# Designing a nanobody against a Campylobacter uracil-DNA glycosylase-like protein

The target is a uracil-DNA glycosylase-like domain-containing protein from Campylobacter.

Target sequence: MIRSLYYLKAMGFNFVDTHTNHFEQVQNFQELKQLVSSCTLCQFSKTRKFSLMEPKIKNAKLLILDVFGQKSENESGILLNSKKGEKLKHYIYQILGLCDEDFYFSYLFKCFCNGKFDDFSLQSCLPFFWNELKLIQPAFLLCLGEYTFKSLGFKDYHILKGEVFAYKNFFIMPSYDLDFIEKNPSYEKNFIQDLKKIKGFL

Starting nanobody, numbered sequentially along the chain: QVQLVESGGGLVQPGGSLRLSCVASGFTFDDYLQNWFRQAPGKEREFVAGVLTGRDRIYYADSVKGRFTVSRDDAKNTVYLQMNSLKPEDTGVYYCKRQEVDSLEILWGQGTQVTVSS

Computed backbone of the complex, before any changes:
């Protein structure tokens, strides 16, 4: 019982008491990586094989945010090791001319959820993203799909999709999620046009 | 309320120059992003250049780097786009867009036509 309460305090329950404590205490990427890998705040921690986070800090100008990982990523523990992930990399390499060290990839949900997530899981996991953002300090944040944009507290996705905004110390653009593009291939050119906008802001 | 008005468009021969102005009237904030976009008929709107005033950062699309220059005059609430070495592919309606930093409110101007042809 005492070890469980101590563990829950270490994982973030103190932030409820003070509103700032645990997430402002993350000092470096290695510490954040450890917190993510040992997290048990929601039920998906019990069924994940691996936590899904970049293995190292990057000096990346571009941060790309998607919602949740694929089954193959959960099996391998390697981000973007999936059909969807390889397609994303293809766009980034071909359209933006970037290499792997030029972008940092993040999921809102660090644990495989098989597309079955809720507000509790989001609120438990979202602080890890805010810490990634703080540590990486990208020039540009690309939000893939409506859920990423709304989860960060933004509204009006349908009006704002494809628009570049200055927010805090970086730019943001909401764009299409890749599952939508797969189901609606005619929108691929719109997604490519969105990506081309990023080059001007890097 | 803030309004943006573009001016300075026109017809010019290839290799010529134009200076566009985007005048903001009404209340303005000191920290904003103002971008220039252009749109040719039947094409999608594309980013050209912009300025983030709080950090004095200026951004250019690759297609205009070295030819276009953004500047501003804060006393007149005006952002300029100096366009040199103009090409036929620079033809289009040029819009200015302003966004206060940390706000998701977007303001667009009405546009000014730029035509580059012999």

All structures and outcomes here come from computational prediction, not from measurement.

Design 1. With Y59F+K97I+V101W+I106L, predicted binding is much weaker than for the starting design, which remains the parent. In the parent, Lys97 of the binder's CDR3 forms a salt bridge with target Glu163 and a hydrogen bond to the backbone of Val164, and isoleucine can supply neither. Binder Val101 rests on Ala166, where tryptophan may be too bulky, while the mutations at 59 and 106 are conservative. The variant cannot be placed reliably on the target, so these explanations are inferences from the parent.

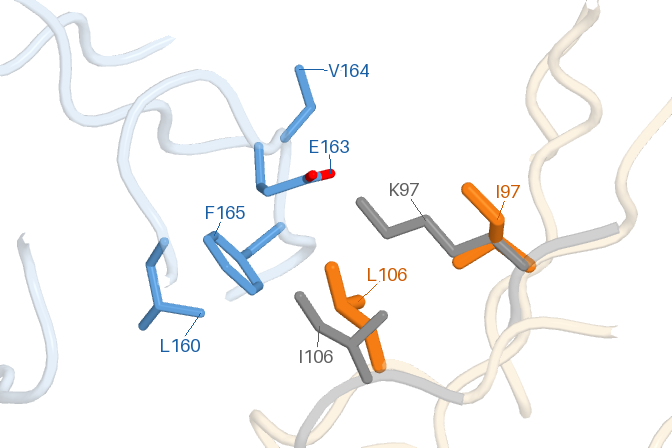
I106L and K97I, overlaid on the parent's pose near target Leu160, Glu163 and Phe165, with old side chains gray, new ones orange and target residues blue. Here and below, any dashes link polar atoms that lie close in one sampled model; the discussion ignores those that don't recur across predictions.

Design 2. L33V alone is predicted to diminish binding sharply and is dropped. Leu33, in the binder's CDR1, lies against the target's strand residues Ala166 and Phe171. Valine is also hydrophobic but shorter, so with these neighbours it may leave a gap. No dependable pose is available to confirm this.

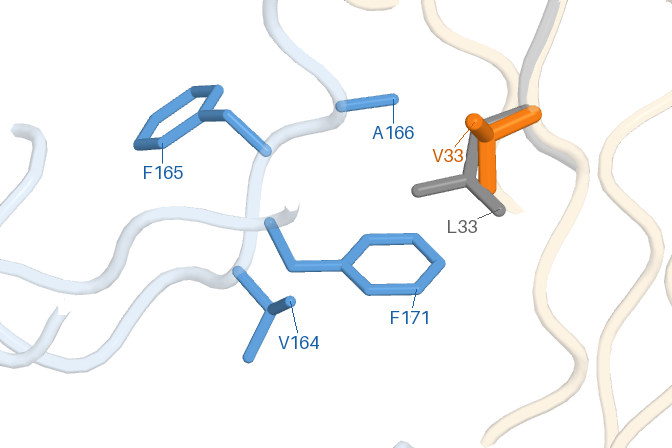
L33V, overlaid on the parent's pose beside target Ala166 and Phe171.

Design 3. Y59H+D102S+L104E+I106M scores below the parent, which stays. Leu104 in the binder's CDR3 normally sits among target Phe154, Leu160 and Phe165, and glutamate would put a charge into this oily patch. Histidine also offers less hydrophobic surface than binder Tyr59, which covers Phe171, Gly200 and Phe201. Either could contribute, but the binding mode is uncertain and no mutation is isolated.

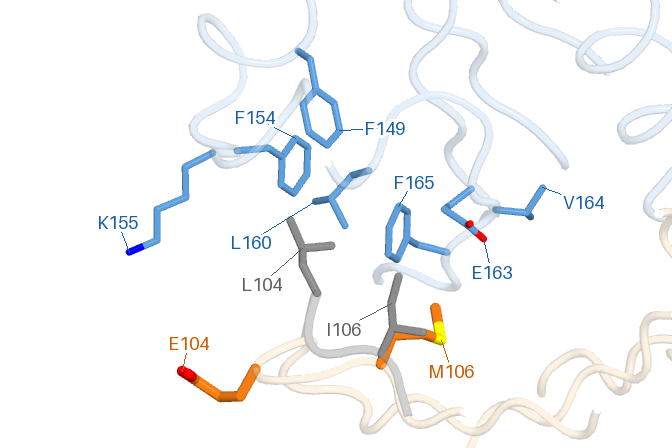
L104E and I106M, overlaid on the parent's pose near target Phe154, Leu160 and Phe165.

Design 4. Under D30S+Q99N+I106P, the modelled interface deteriorates badly, and the parent is kept. Binder Gln99 lies along target Phe165 and Ala166 and hydrogen-bonds to the Ala166 backbone, which the shorter asparagine may not reach. Proline at 106 could distort CDR3 where isoleucine meets Leu160, Glu163 and Phe165. Binder Asp30 has no consistent contact to lose, so the CDR3 mutations are the likelier causes, although the variant's pose is unresolved.

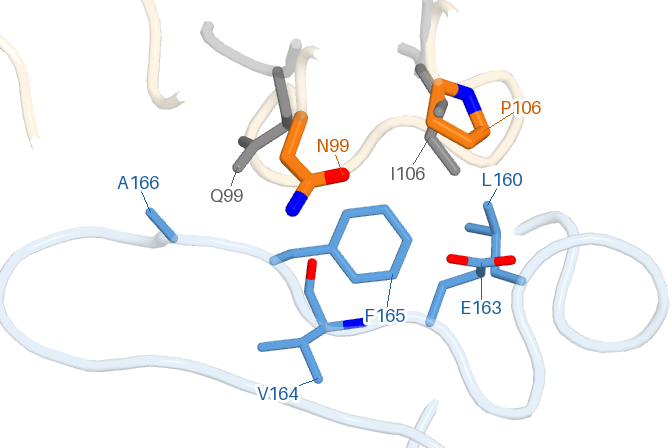
Q99N and I106P, overlaid on the parent's pose beside target Leu160, Glu163, Phe165 and Ala166.

Design 5. L33F scores far below the parent and is discarded, with no trustworthy pose. A rigid ring may not fit where the binder's leucine meets target Ala166 and Phe171. Since both a smaller and a larger hydrophobic residue fare poorly, this parent seems sensitive to shape at position 33.

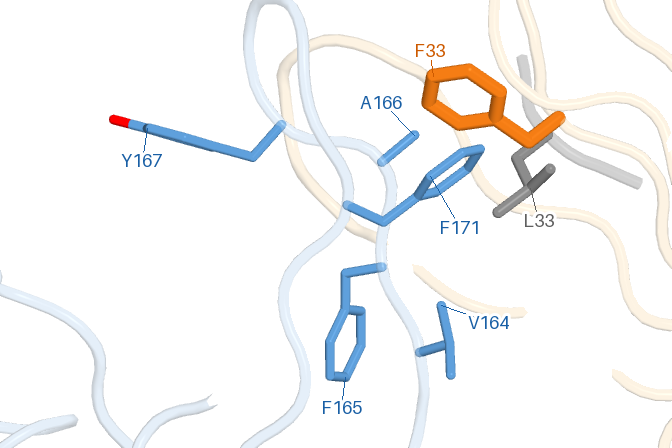
L33F, overlaid on the parent's pose next to target Ala166 and Phe171.

Design 6. For N35V+L52D+Y59F+L104F, predicted binding is weaker, so the parent is unchanged. Leu52 in the binder's CDR2 contacts target Phe171, and aspartate would set a charge against that nonpolar ring. Binder Asn35 only grazes Phe201, while Phe104 would add bulk at the Phe154 patch. Without a settled pose, the aspartate is only a plausible suspect.

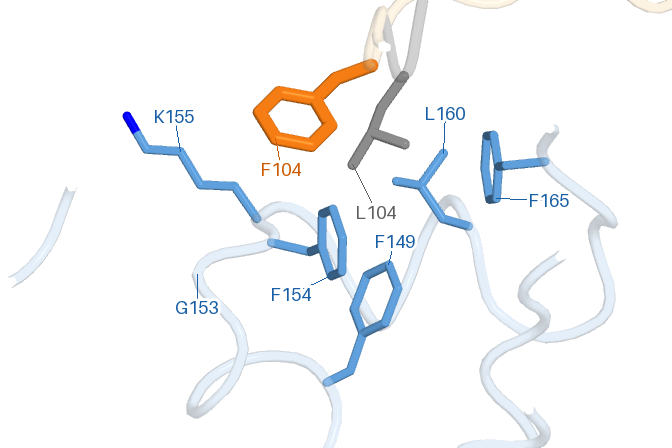
L104F, with target Phe149, Phe154, Leu160 and Phe165.

Design 7. L33E+L52G+R55H+D102Y is predicted to diminish binding greatly and is not kept. Two of the binder's leucines on target Phe171 disappear, one replaced by a charge and the other by a residue with no side chain. The mutations also replace binder Arg55, which hydrogen-bonds to Asn169 and the Lys168 backbone, and Asp102, which also bonds to that backbone. The variant has no clear placement, but stripping the cover from Phe171 is probably costly.

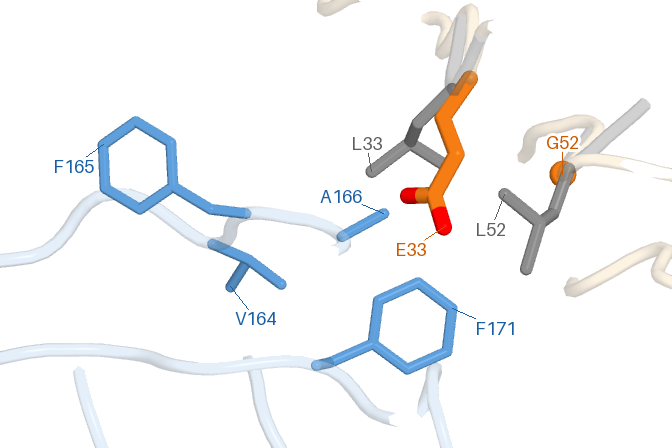
L33E and L52G, overlaid on the parent's pose by target Ala166 and Phe171.

Design 8. With Y59F+K97W+L104F, the modelled interface deteriorates severely, and the parent stands. As in design 1, binder position 97 loses the positive charge that pairs with target Glu163, this time to a bulky ring. Both designs also remove the hydroxyl of binder Tyr59, and neither docks convincingly, so the effects cannot be separated.

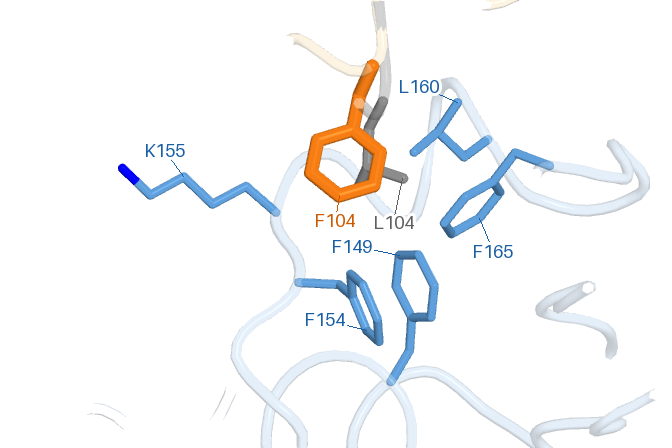
L104F, among target Phe154, Leu160 and Phe165.

Design 9. N35D+R55S+Y59W scores well below the parent and is set aside. Aspartate brings a charge close to target Phe201, and serine is probably too short to reproduce the contacts of binder Arg55 with the Lys168–Asn169 loop. Tryptophan may crowd the space that Tyr59 occupies against Phe171, Gly200 and Phe201. The pose is too uncertain to tell which matters.

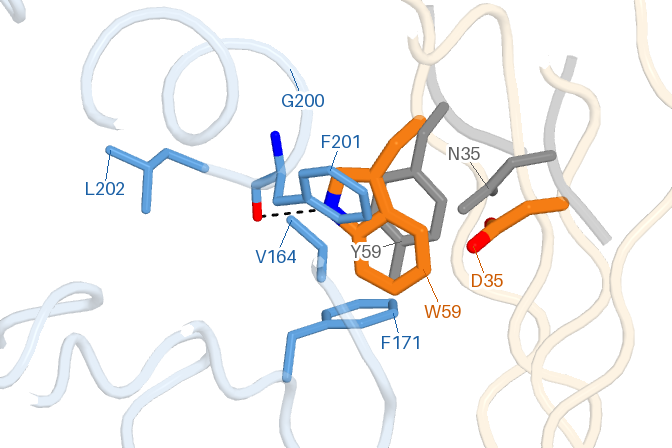
Y59W and N35D, near target Phe171, Gly200 and Phe201.

Design 10. L52W+K97R+S103Y is predicted to boost binding greatly and becomes the parent. Where binder Leu52 reached only target Phe171, tryptophan spreads across Ala166, Lys168, Asn169, Phe170 and Phe171. Arg97 preserves the salt bridge to Glu163 and the hydrogen bond to Val164, and Tyr103, like the serine before it, makes no lasting contact. The broad indole ring is the likeliest source of the gain, though it is not tested alone. The gain comes despite losing the salt bridge from binder Asp62 to Lys199 and the contact of Ile106 with Leu160.

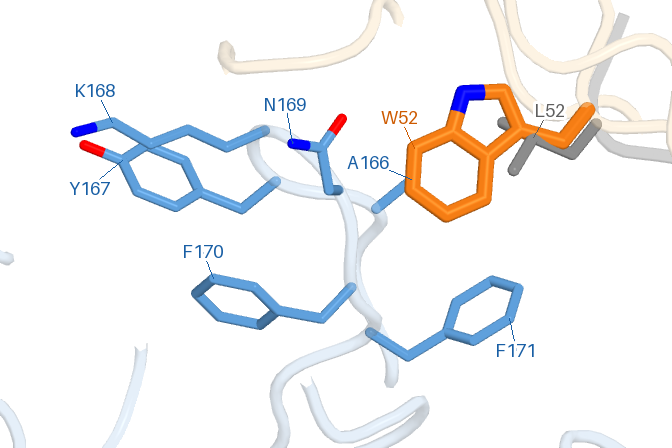
L52W, against the target stretch from Ala166 to Phe171.

Design 11. With R55L, predicted binding is stronger, and the mutation is carried forward. In the current parent, Arg55 of the binder's CDR2 simply rests against target Asn169, without its earlier hydrogen bonds. Leucine makes the same contact, so the contacts do not explain the gain. One possibility is that a compact, neutral side chain is easier to accommodate here than a flexible, charged one with no partner.

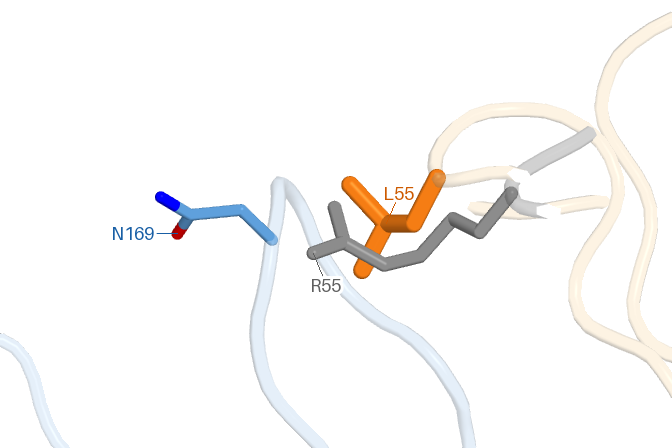
R55L, beside target Asn169.

Design 12. L33Y+Y59G+V101L+D102I scores far below the new parent and is rejected. Glycine removes the binder ring that covers target Phe171 and Phe201, and tyrosine at 33 may crowd the site, as suspected for phenylalanine. Isoleucine at 102 could keep the backbone pairing with Ala166, but its side chain cannot hydrogen-bond to the Lys168 backbone as aspartate can. Leu101 adds bulk near Ala166. No firm pose emerges to distinguish these effects.

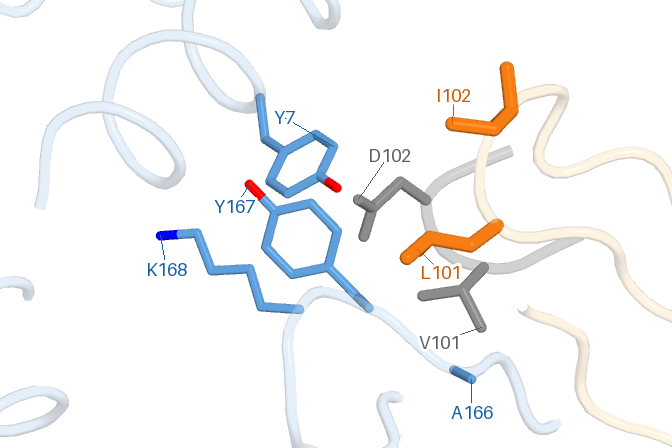
D102I and V101L, overlaid on the parent's pose along target Ala166, Tyr167 and Lys168.

Design 13. With L33V+N35Y+R97K+I106W, the modelled interface improves, and this design becomes the parent. Binder Tyr35 lies against target Phe171 and Phe201, whereas asparagine hardly reached Phe201. Trp106 keeps the contacts with Glu163 and Phe165 and regains Leu160. Elsewhere, binder Val101 picks up Lys168 and Leu104 picks up Leu8.

Val33 keeps Phe171 but loses Ala166, and the restored Lys97 only brushes Glu163 and Val164, so the salt bridge is evidently dispensable here. L33V was strongly unfavorable alone in design 2, which shows that its effect cannot be read apart from its neighbours. The larger Tyr35 and Trp52 may now compensate for the smaller valine, though no variant tests this directly.

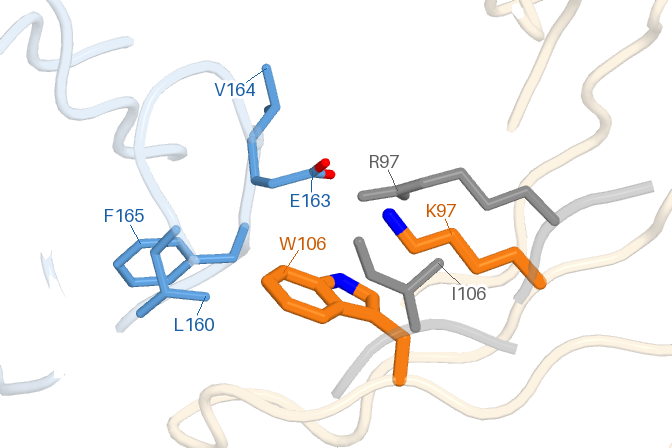
I106W and R97K, with target Leu160, Glu163, Val164 and Phe165.

Design 14. For W52T+D102N+L104F, predicted binding is far weaker, and the parent is retained. The binder shifts on the target, and Thr52 makes only glancing contact with Phe171, giving up the broad footprint of tryptophan. Asn102 keeps the contacts that aspartate made with Ala166, Tyr167 and Lys168. Phe104 stays in its hydrophobic patch but trades Leu8 for Phe149, and binder Tyr103 loses a contact it has by now acquired with Leu5. Removing Trp52 is the most likely cause, consistent with design 10.

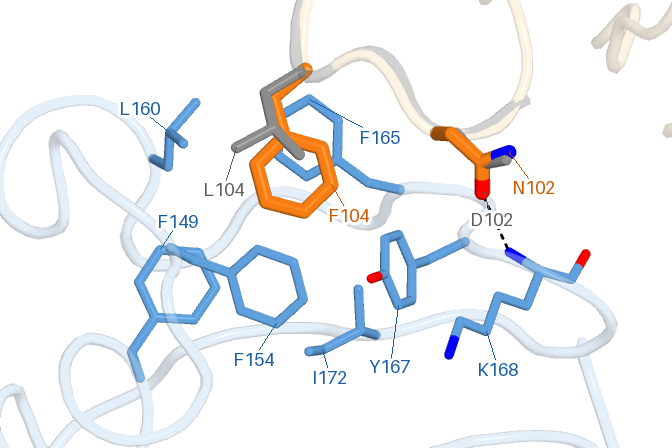
L104F and D102N, with target Phe149, Phe154, Phe165, Tyr167 and Lys168.

Design 15. W52Y+Y59I+K97W+L104M scores far below the parent and is not adopted. Tyrosine at binder position 52 is aromatic but smaller than tryptophan, and isoleucine at 59 removes a ring from target Phe171 and Phe201. Since Lys97 has little contact left to lose, any harm from Trp97 would more likely reflect its bulk. Met104 substitutes a more flexible chain at the Phe154 patch. These remain inferences, as the variant finds no reliable binding mode.

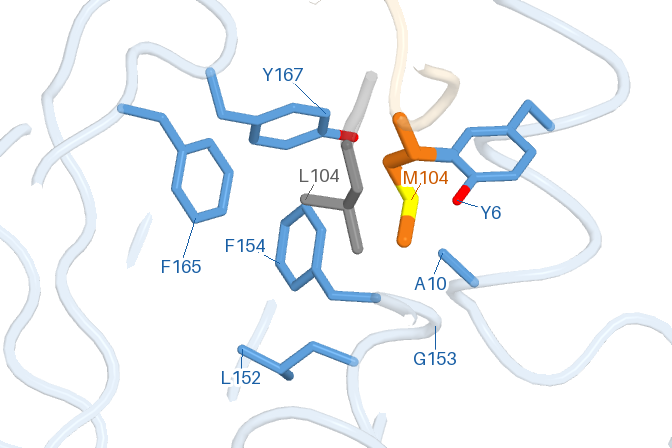
L104M, near target Phe154, Phe165 and Tyr167.

The best overall is design 13, which carries L33V+N35Y+L52W+R55L+S103Y+I106W relative to the start. Its predicted binding is much stronger than that of the starting nanobody, and its interface is modelled with confidence.

Final sequence: QVQLVESGGGLVQPGGSLRLSCVASGFTFDDYVQYWFRQAPGKEREFVAGVWTGLDRIYYADSVKGRFTVSRDDAKNTVYLQMNSLKPEDTGVYYCKRQEVDYLEWLWGQGTQVTVSS

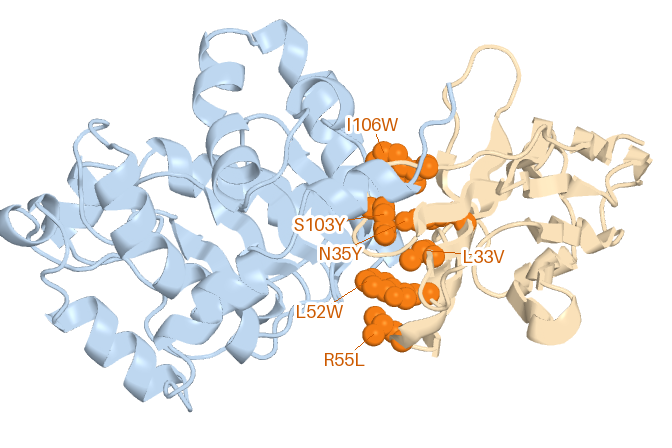
The whole final complex, with the target pale blue, the binder pale orange and side chains that differ from the start as orange spheres.

The predictions favor a binder that covers the target's Phe171 and Phe201 with hydrophobic, mostly aromatic side chains. Here these are tryptophan at binder position 52, tyrosines at 35 and 59, framework Phe47 and the smaller Val33. Leucine at 55, beside Asn169, is preferred to arginine once Trp52 is present, the only gain traced to a single mutation.

The favored CDR3 follows the target strand from Phe165 to Tyr167, with Gln99 and Asp102 hydrogen-bonding to the backbone of Ala166 and Lys168. Binder Leu104 and Trp106 cover the nonpolar patch formed by Phe154, Leu160 and Phe165, while Tyr103 and Glu105 lie against the helix bearing Leu5 and Leu8. Every parent has lysine or arginine at 97, although a salt bridge to Glu163 is not required.

The predictions disfavor designs that shrink position 52, put a ring at 33 or a nonpolar residue at 97, replace Tyr59, or bring acidic side chains to the hydrophobic patches. Most of these warnings rest on combined mutations with uncertain poses, and position 33 shows that a residue disfavored in one setting can be accommodated in another.